Recognition of a Massilia transporter associated domain by an antibody Fv

An arginine in a target loop, followed directly by a histidine and a second arginine, lies where the VH and VL chains of an antibody Fv meet. It belongs to a transporter associated domain-containing protein from Massilia, and the sequence used here may be a single domain of that protein. All structures and effects on binding described here are inferred by computation, not measured.

Target sequence: MAAGSWLLDGDLPLARLRELLGIGLALPGEASGAYQTLAGFVLEQLGHMPAASDRFVWERYRFEVVDMDRHRIDRVLVSELGEAGGTAPAQPR

Starting Fv: VH: EVQLEESGPELVRPGTSVKISCKASGYDTKNHLLGWVKQRPGHGFEWIGDIYPENGKVTNNEKFRGKAILTADTSSSTAYMQLSSLTSEDSAVYFCARSDWRILSMDYWGQGTSVTVSS VL: DIVLTQAAFSNPVTLGASASISCRSSKSLLDGDGIQLLYWYLQKPGQSPQLLIYQASNRASGAPDRFSGSGSGTDFTLRISRVEAEDVGVYYCAQDDGKRLTFGGGTKLEIK

The predicted pose of the binder on its target:
């Protein structure tokens, strides 16, 4: 079985990201309302001016900036890490 | 202190080209977009485009594609705009401006470069 | 394209009085993270533009606290309490959605 991989728009709402990935957990900063989109989450995690190829790992996913639209994140590649011991995203209760 | 110093005024003939510069200091210059804006009396401000100096990526306003060429030299912290095939419509003051990624727009501007295209 | 509309002139104001300058956008400026992507600049005579307000209501570094911004969606206002002589100039609203930057036509503030 191949790990999932998604090319997503930066303006994708976080609720839809969680649905797509099957994540039941709130993302860091989501409960506080600091951001509401995939781009907002990525920017918070990077903490600096994003550029193509910038990336990070959160839980079982890798997030990579693929393209910038001036100072805004345009597209993000989200990859599920398929390593030993890796599992599907947490199931909703 | 953020400083953007543009090159001096230009008086040029129609059909020629001109290249103006914007030297940046007081911040991490390679990691901020540097944009260019045209101001003519009675026409307000028009955004020309930006460059991200670290990787040289340019975004142009479609209206200026083919008119303005943006480049940057990170070793000297200097951005350039070349205007080609000059006409009287290109007579204007041209500003460079830094954008900030948290503000999401231009926060500091150069002093402006006057370009006069005279027949 | 997004069009920003401003009146060319404000009503002349007396020193120390308040002034308001309006900007109307042809489309909503609210982004997906709830940010109003509207900016206010002042160009004093013979000077380059100065950022006063970013993202509709945040005062930029160096802007006097008598300047404030409000509004949402398509209608935005810059307010100047206690107008001073040094506030003379042209006030521009601008929008920047990451793809394009566009400016209003500017509103000239006049002191009686």
């Amino acid at each position: 079985m191949a790990a999932g991989s998604w090319l997503l728009d930066g303006d994708l709402p976080l609720a839809r990201l969680r649905e797509l990935l099957g994540i039941g957990l709130a993302l860091p900063g989501e409960a506080s309302g600091a951001y509401q989109t995939l781009a907002g989450f990525v920017l918070e995690q990077l903490g600096h001016m994003p550029a193509a190829s910038d990336r990070f790992v959160w839980e079982r996913y890798r997030f990579e900036v693929v393209d910038m639209d001036r100072h805004r994140i345009d597209r993000v590649l989200v990859s599920e890490l398929g390593e030993a011991g890796g599992t599907a995203p947490a199931q909703p209760r | 202190e953020v400083q953007l110093e543009e090159s001096g005024p230009e008086l040029v003939r129609p059909g020629t080209s001109v290249k103006i510069s914007c030297k940046a200091s007081g911040y991490d210059t390679k990691n901020h977009l540097l944009g260019w804006v045209k101001q003519r009396p009675g026409h307000g401000f028009e955004w020309i485009g930006d460059i991200y100096p670290e990787n040289g990526k340019v975004t142009n306003n479609e209206k200026f594609r083919g008119k303005a060429i943006l480049t940057a030299d990170t070793s000297s912290s200097t951005a350039y705009m070349q205007l080609s095939s000059l006409t009287s419509e290109d007579s204007a003051v041209y500003f460079c401006a830094r954008s900030d990624w948290r503000i999401l727009s231009m926060d500091y501007w150069g002093q402006g470069t006057s370009v006069t295209v005279s027949s | 394209d997004i069009v920003l509309t401003q009146a060319a002139f404000s009503n002349p104001v007396t020193l120390g009085a308040s002034a308001s300058i309006s900007c109307r956008s042809s489309k909503s400026l609210l982004d997906g993270d709830g940010i109003q992507l509207l900016y206010w600049y002042l160009q004093k005579p013979g000077q380059s533009p100065q950022l006063l307000i970013y993202q509709a209501s945040n005062r930029a570094s160096g802007a006097p606290d008598r300047f404030s911004g409000s509004g949402s969606g398509t209608d935005f206002t810059l307010r100047i309490s206690r107008v001073e002589a040094e506030d003379v100039g042209v006030y521009y609203c601008a929008q920047d959605d990451g793809k394009r930057l566009t400016f209003g036509g500017g509103t000239k503030l006049e002191i009686k």

Numbering is sequential along each chain. Antibody residues carry the label VH or VL, and unlabelled residues are the target's. At the start, R70 forms salt bridges with VH D50 and VL D96 and rests against VH L33, VH W47 and VH T59. R72 pairs with VL D31, while VH Y52 and VH W101 cover M49. Each step edits the parent sequence, meaning the best design so far.

Step 1 combines VH N31Y, VH D50F, VL D31E and VL G34N, and is predicted to destabilize the complex greatly. The variant cannot be placed reliably on the target, so only the old contacts offer clues. Phenylalanine cannot reproduce the salt bridge from VH D50 to R70, a plausible cost, although the other edits may contribute.

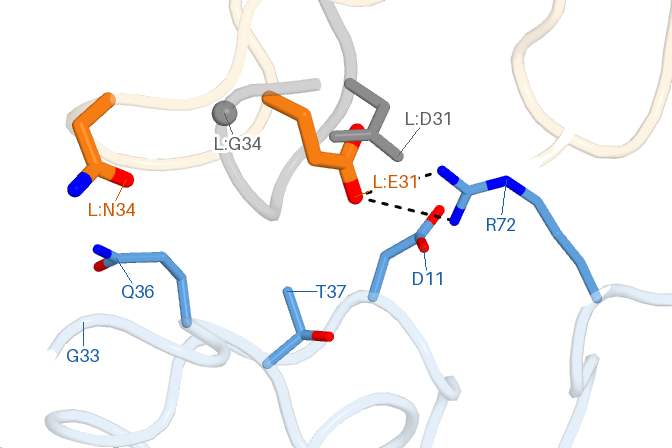
VL D31E and VL G34N near target D11, Q36, T37 and R72, with old side chains gray, new ones orange and target residues blue. Each close-up shows one of several predicted models, with close polar atoms joined by dashes; the description keeps to bonds found in a majority of the models.

In step 2, VH N31K, VH L33I, VH D50T and VL G32R bring a large predicted destabilization, and no trustworthy bound structure emerges. R70 again loses an acidic partner, and the Fv gains positive charge while facing an arginine-rich loop. Either could matter. The starting sequence remains the parent.

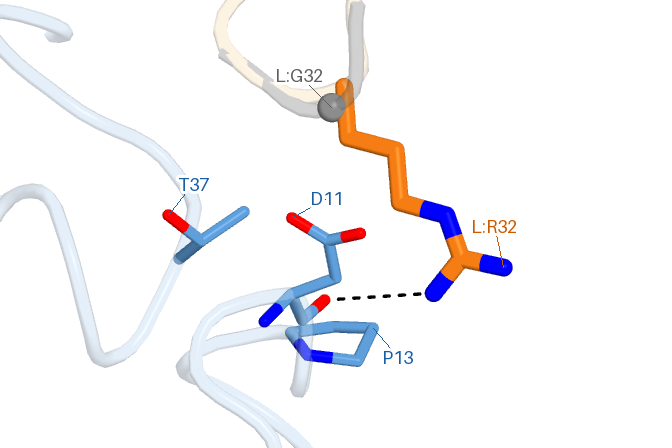
VL G32R with target D11, P13 and T37.

Step 3, VL G98W, leaves predicted stability about the same. The glycine only grazes the stretch from D69 to R72, whereas tryptophan lies against D69 and R72. The added contact brings no clear benefit, and the edit is not kept.

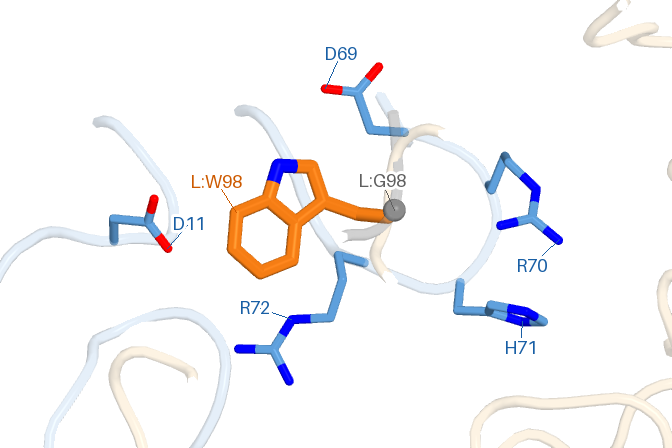
VL G98W beside target D69, R70, H71 and R72.

Step 4 makes VH S99D, which is predicted to stabilize the complex. This serine in the third VH binding loop scarcely reaches R70. Aspartate sits against H71 and hydrogen bonds to it, and its negative charge probably suits the basic surroundings. Elsewhere, VH L33 gains contact with M49 and VL D33 with Y35, while VL K99 loses its salt bridge to D69. The edit enters the parent sequence.

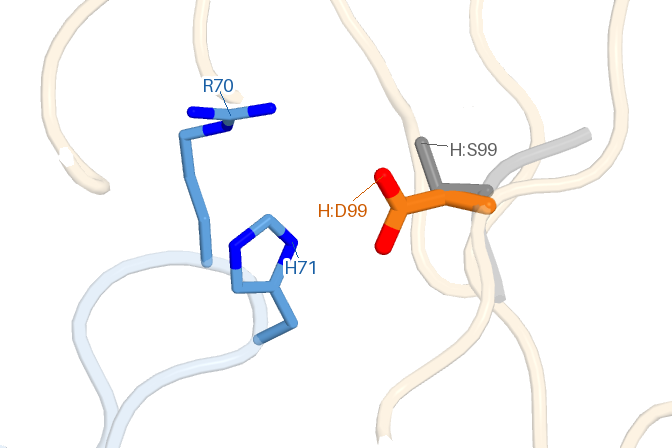
VH S99D with target R70 and H71.

Step 5 introduces VH L33Q, VH R102P, VL D33G and VL D97P. The set is predicted to destabilize the complex severely, and its binding geometry is uncertain. In the parent, VH L33 touches M49, R70 and H71, and VL D33 hydrogen bonds to T37 and the backbone of Q36 and T37. Replacing these side chains may be costly, and the prolines may distort their loops.

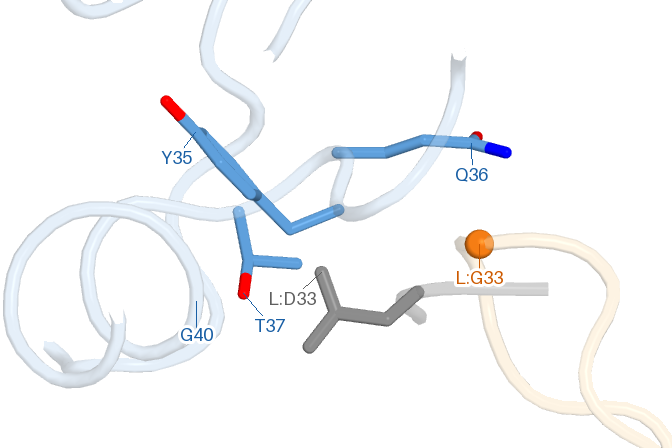
VL D33G, laid onto the earlier design's pose, with target Y35, Q36, T37 and G40.

VL D31Q, in step 6, is predicted to destabilize the complex. The salt bridge to R72 becomes a hydrogen bond from a neutral amide, and nearby VL D33 loses its contacts with Y35 and the Q36 backbone. R72 appears to prefer a charged partner, and the aspartate stays.

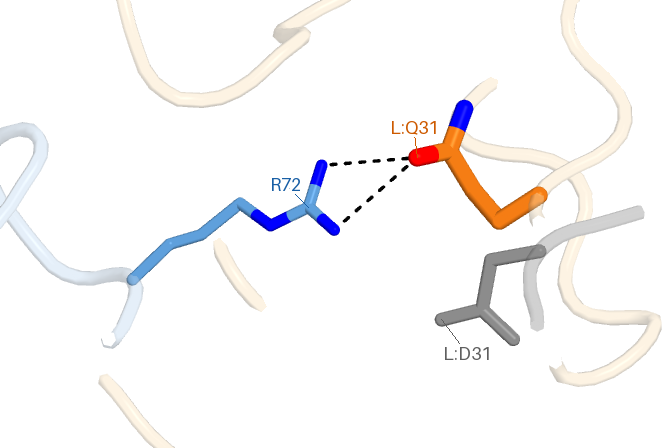
VL D31Q with target R72.

Step 7 joins VH N31V, VH Y52L, VL G32R and VL G98Y, which together are predicted to destabilize the complex strongly. M49 loses a backbone hydrogen bond from VH N31 and the packing of VH Y52 and VH L33. The new VL arginine meets T37 and the new VL tyrosine meets R72, but the VL D31 salt bridge disappears. The losses seem to outweigh the added packing.

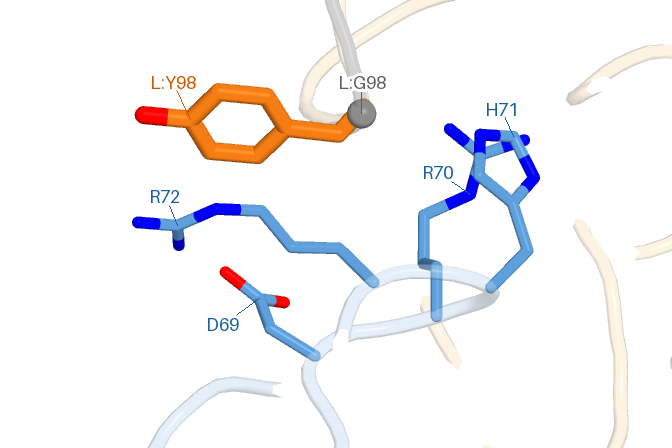
VL G98Y beside target D69, R70, H71 and R72.

With VH N31D, VH Y52N, VH D99G and VL G98H in step 8, predicted stability is essentially unchanged. Contacts with M49 and H71 fade, but the new histidine leans on R72, VL K99 regains its salt bridge to D69, and VL D33 replaces VL D31 as the charged partner of R72. Gains in VL may offset losses in VH. The parent sequence is retained.

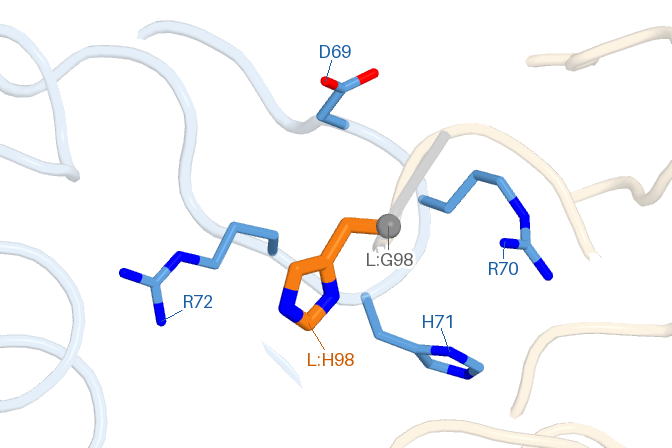
VL G98H beside target D69, R70, H71 and R72.

Step 9 applies VH T29I, VH N31D, VH D99S and VH M106P, and a large destabilization is predicted. The hydrogen bonds from VH N31 to the M49 backbone and from VH D99 to H71 are lost. Step 8 tolerates similar losses, but here nothing compensates. VH positions 29 and 106 make no lasting target contact, so any effect of the proline on loop shape would be indirect.

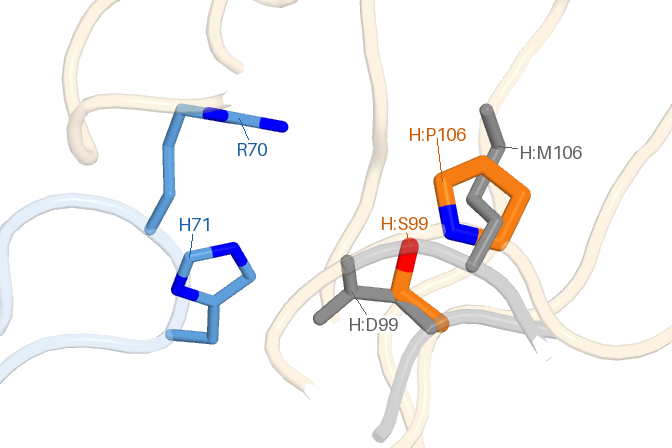
VH D99S and VH M106P with target R70 and H71.

In step 10, VL D31E is predicted to destabilize the complex. Glutamate keeps the salt bridge to R72, but its longer side chain brings negative charge close to D11. VL D33 also loses its hydrogen bonds to the Q36 and T37 backbone. Taken with step 6, this suggests that both the charge and the short reach of aspartate matter here.

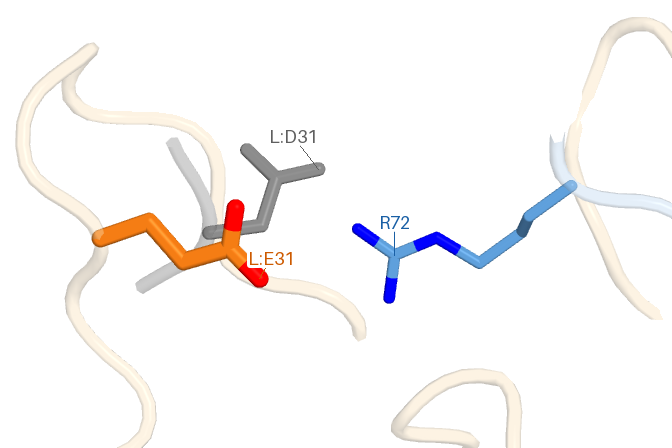
VL D31E with target R72, the old binder laid onto the new pose.

Step 11 combines VH T29I, VH E54K, VH M106I and VL G32P, and is predicted to stabilize the complex. Proline rests against D11, whereas glycine only brushes Q36 and T37, and it may stiffen the first VL binding loop. The lysine just reaches A51, and neither isoleucine makes lasting target contact. The unchanged VH Y52 gains packing with A51 and hydrogen bonds to the M49 and P50 backbone. No single edit can be credited, and all four pass into the parent sequence.

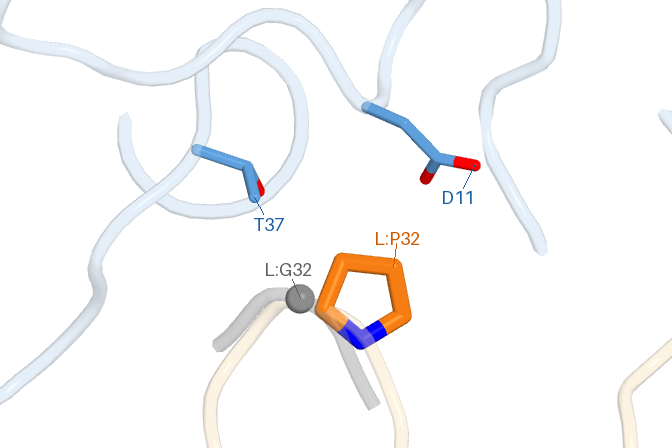
VL G32P with target D11 and T37.

Step 12 makes VH S105N, VL G34Q, VL D96E and VL G98Q, a set predicted to destabilize the complex. Glutamate keeps the R70 salt bridge and also engages H71 and R72, while VL Q98 lies against R72. However, the backbone hydrogen bonds from VL G98 to R70 and from VH L104 to H71 vanish. The new side-chain contacts may come at the expense of a close main-chain fit.

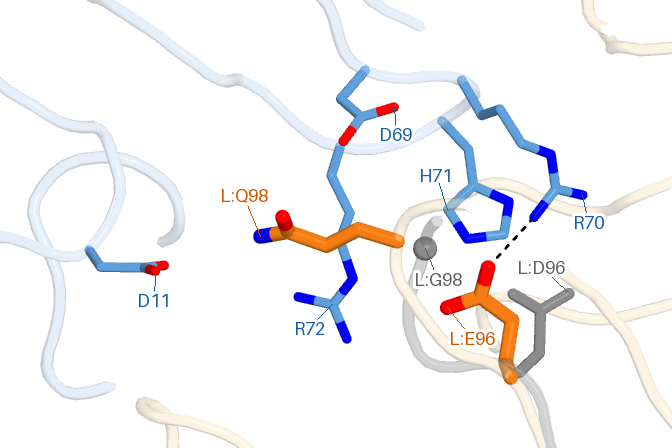
VL G98Q and VL D96E with target D11, D69, R70, H71 and R72.

For step 13, VH Y52W, VL P32T, VL L37T and VL R100P are predicted to destabilize the complex sharply. Tryptophan still touches M49 and now reaches R70, but gives up the tyrosine's hydrogen bonds and its packing with P50 and A51. VL T32 keeps contact with D11 and adds a hydrogen bond. VL G98 loses its backbone bond to R70, perhaps because the new proline reshapes that loop.

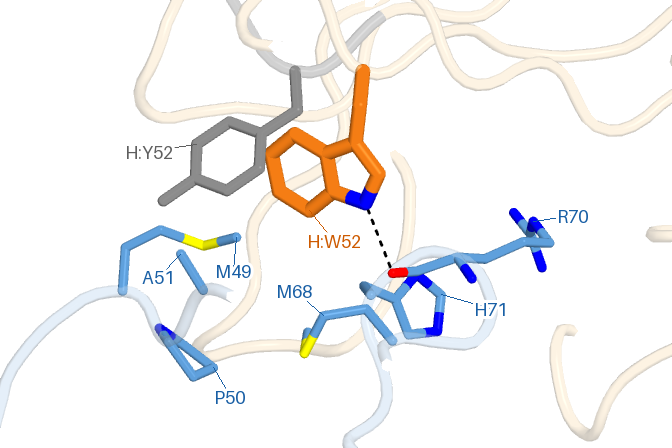
VH Y52W with target M49, P50, A51 and R70.

VH T59S, in step 14, has no appreciable effect on predicted stability. Serine lies against R70 as threonine does, so the methyl group appears dispensable. The parent keeps threonine.

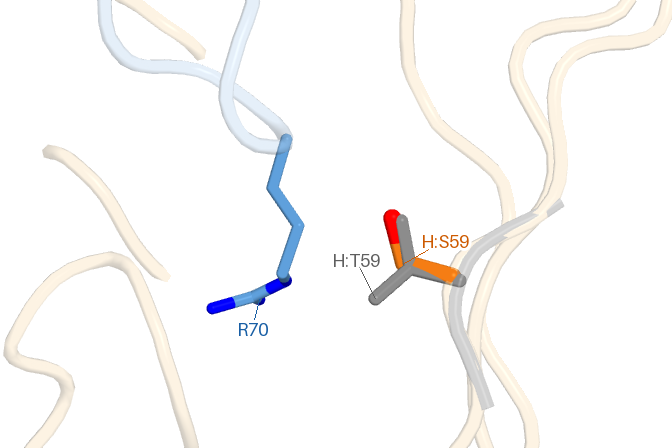
VH T59S with target R70.

Step 15 makes VH L33R and is predicted to destabilize the complex greatly. Leucine fits among M49, R70 and H71 without adding charge. Arginine loses H71 and places a positive group next to R70, while VH Y52 loses its hydrogen bonds to the target backbone. Repulsion and disturbed local packing are the likely causes.

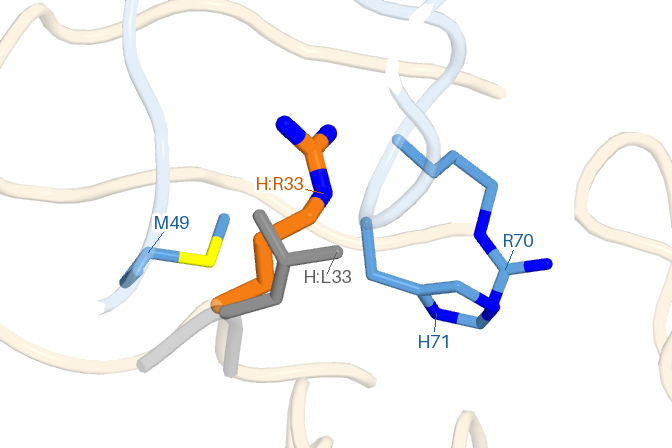
VH L33R with target M49, R70 and H71.

Step 16 introduces VH L33T, VH Y52D, VH N55R and VH S105N, with a large predicted destabilization. Threonine retains only the H71 contact, and aspartate hardly reaches M49. The arginine meets A51, but VH K57 loses its links to D67 and M68. Smaller polar side chains probably leave the surface around M49 poorly covered, and the edits are dropped.

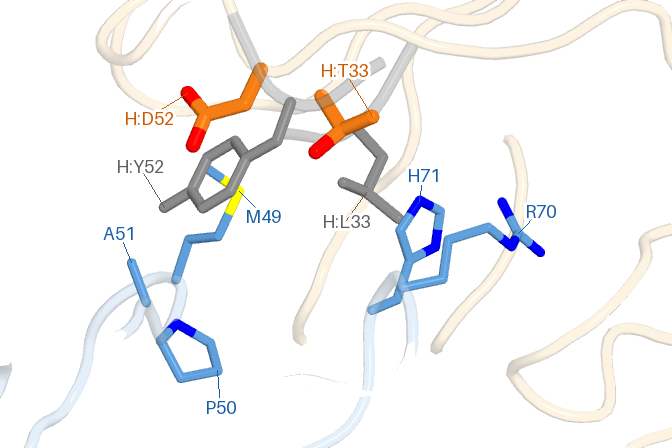
VH Y52D and VH L33T with target M49, P50, A51, R70 and H71.

The best design is the parent sequence from step 11, carrying VH T29I, VH E54K, VH S99D, VH M106I and VL G32P. Together these edits are predicted to stabilize the complex greatly relative to the start, with moderate confidence in the modelled interface.

Final Fv: VH: EVQLEESGPELVRPGTSVKISCKASGYDIKNHLLGWVKQRPGHGFEWIGDIYPKNGKVTNNEKFRGKAILTADTSSSTAYMQLSSLTSEDSAVYFCARDDWRILSIDYWGQGTSVTVSS VL: DIVLTQAAFSNPVTLGASASISCRSSKSLLDPDGIQLLYWYLQKPGQSPQLLIYQASNRASGAPDRFSGSGSGTDFTLRISRVEAEDVGVYYCAQDDGKRLTFGGGTKLEIK

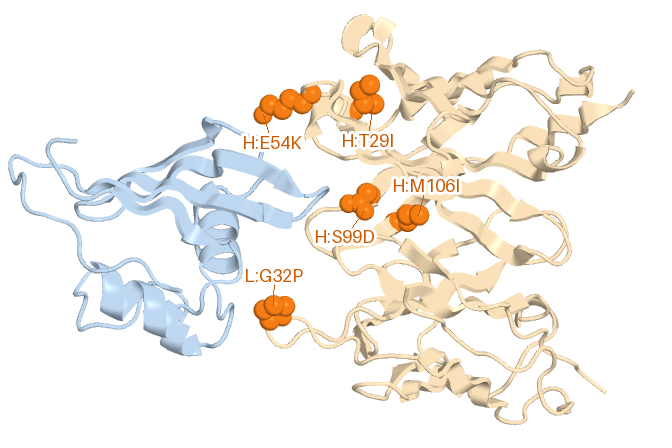
The whole final complex, with the target pale blue, the Fv pale orange and side chains that differ from the start as orange spheres.

The predictions favor short acidic side chains around the target's basic loop. VH D50, VH D99 and VL D96 pair with R70, VH D99 also hydrogen bonds to H71, and VL D31 pairs with R72. The evidence is cleanest at VH 99 and VL 31, where single edits isolate the effect. At the margins, VL D33 holds Q36 and T37, while VH K57 and VL K99 complement the acidic D67 and D69.

Around M49, the favored surface is nonpolar or aromatic: leucine at VH 33, tryptophan at VH 101, and tyrosine at VH 52, which also bonds to the target backbone. The best model keeps backbone hydrogen bonds from VL G98 and VH L104 and sets VL P32 against D11. The predictions argue against positive charge at VH 33, against a neutral or longer replacement for VL D31, and, less specifically, against combinations that remove VH D50 or uncover M49 without compensation. Extra bulk at VL 98 adds contact but no predicted stability.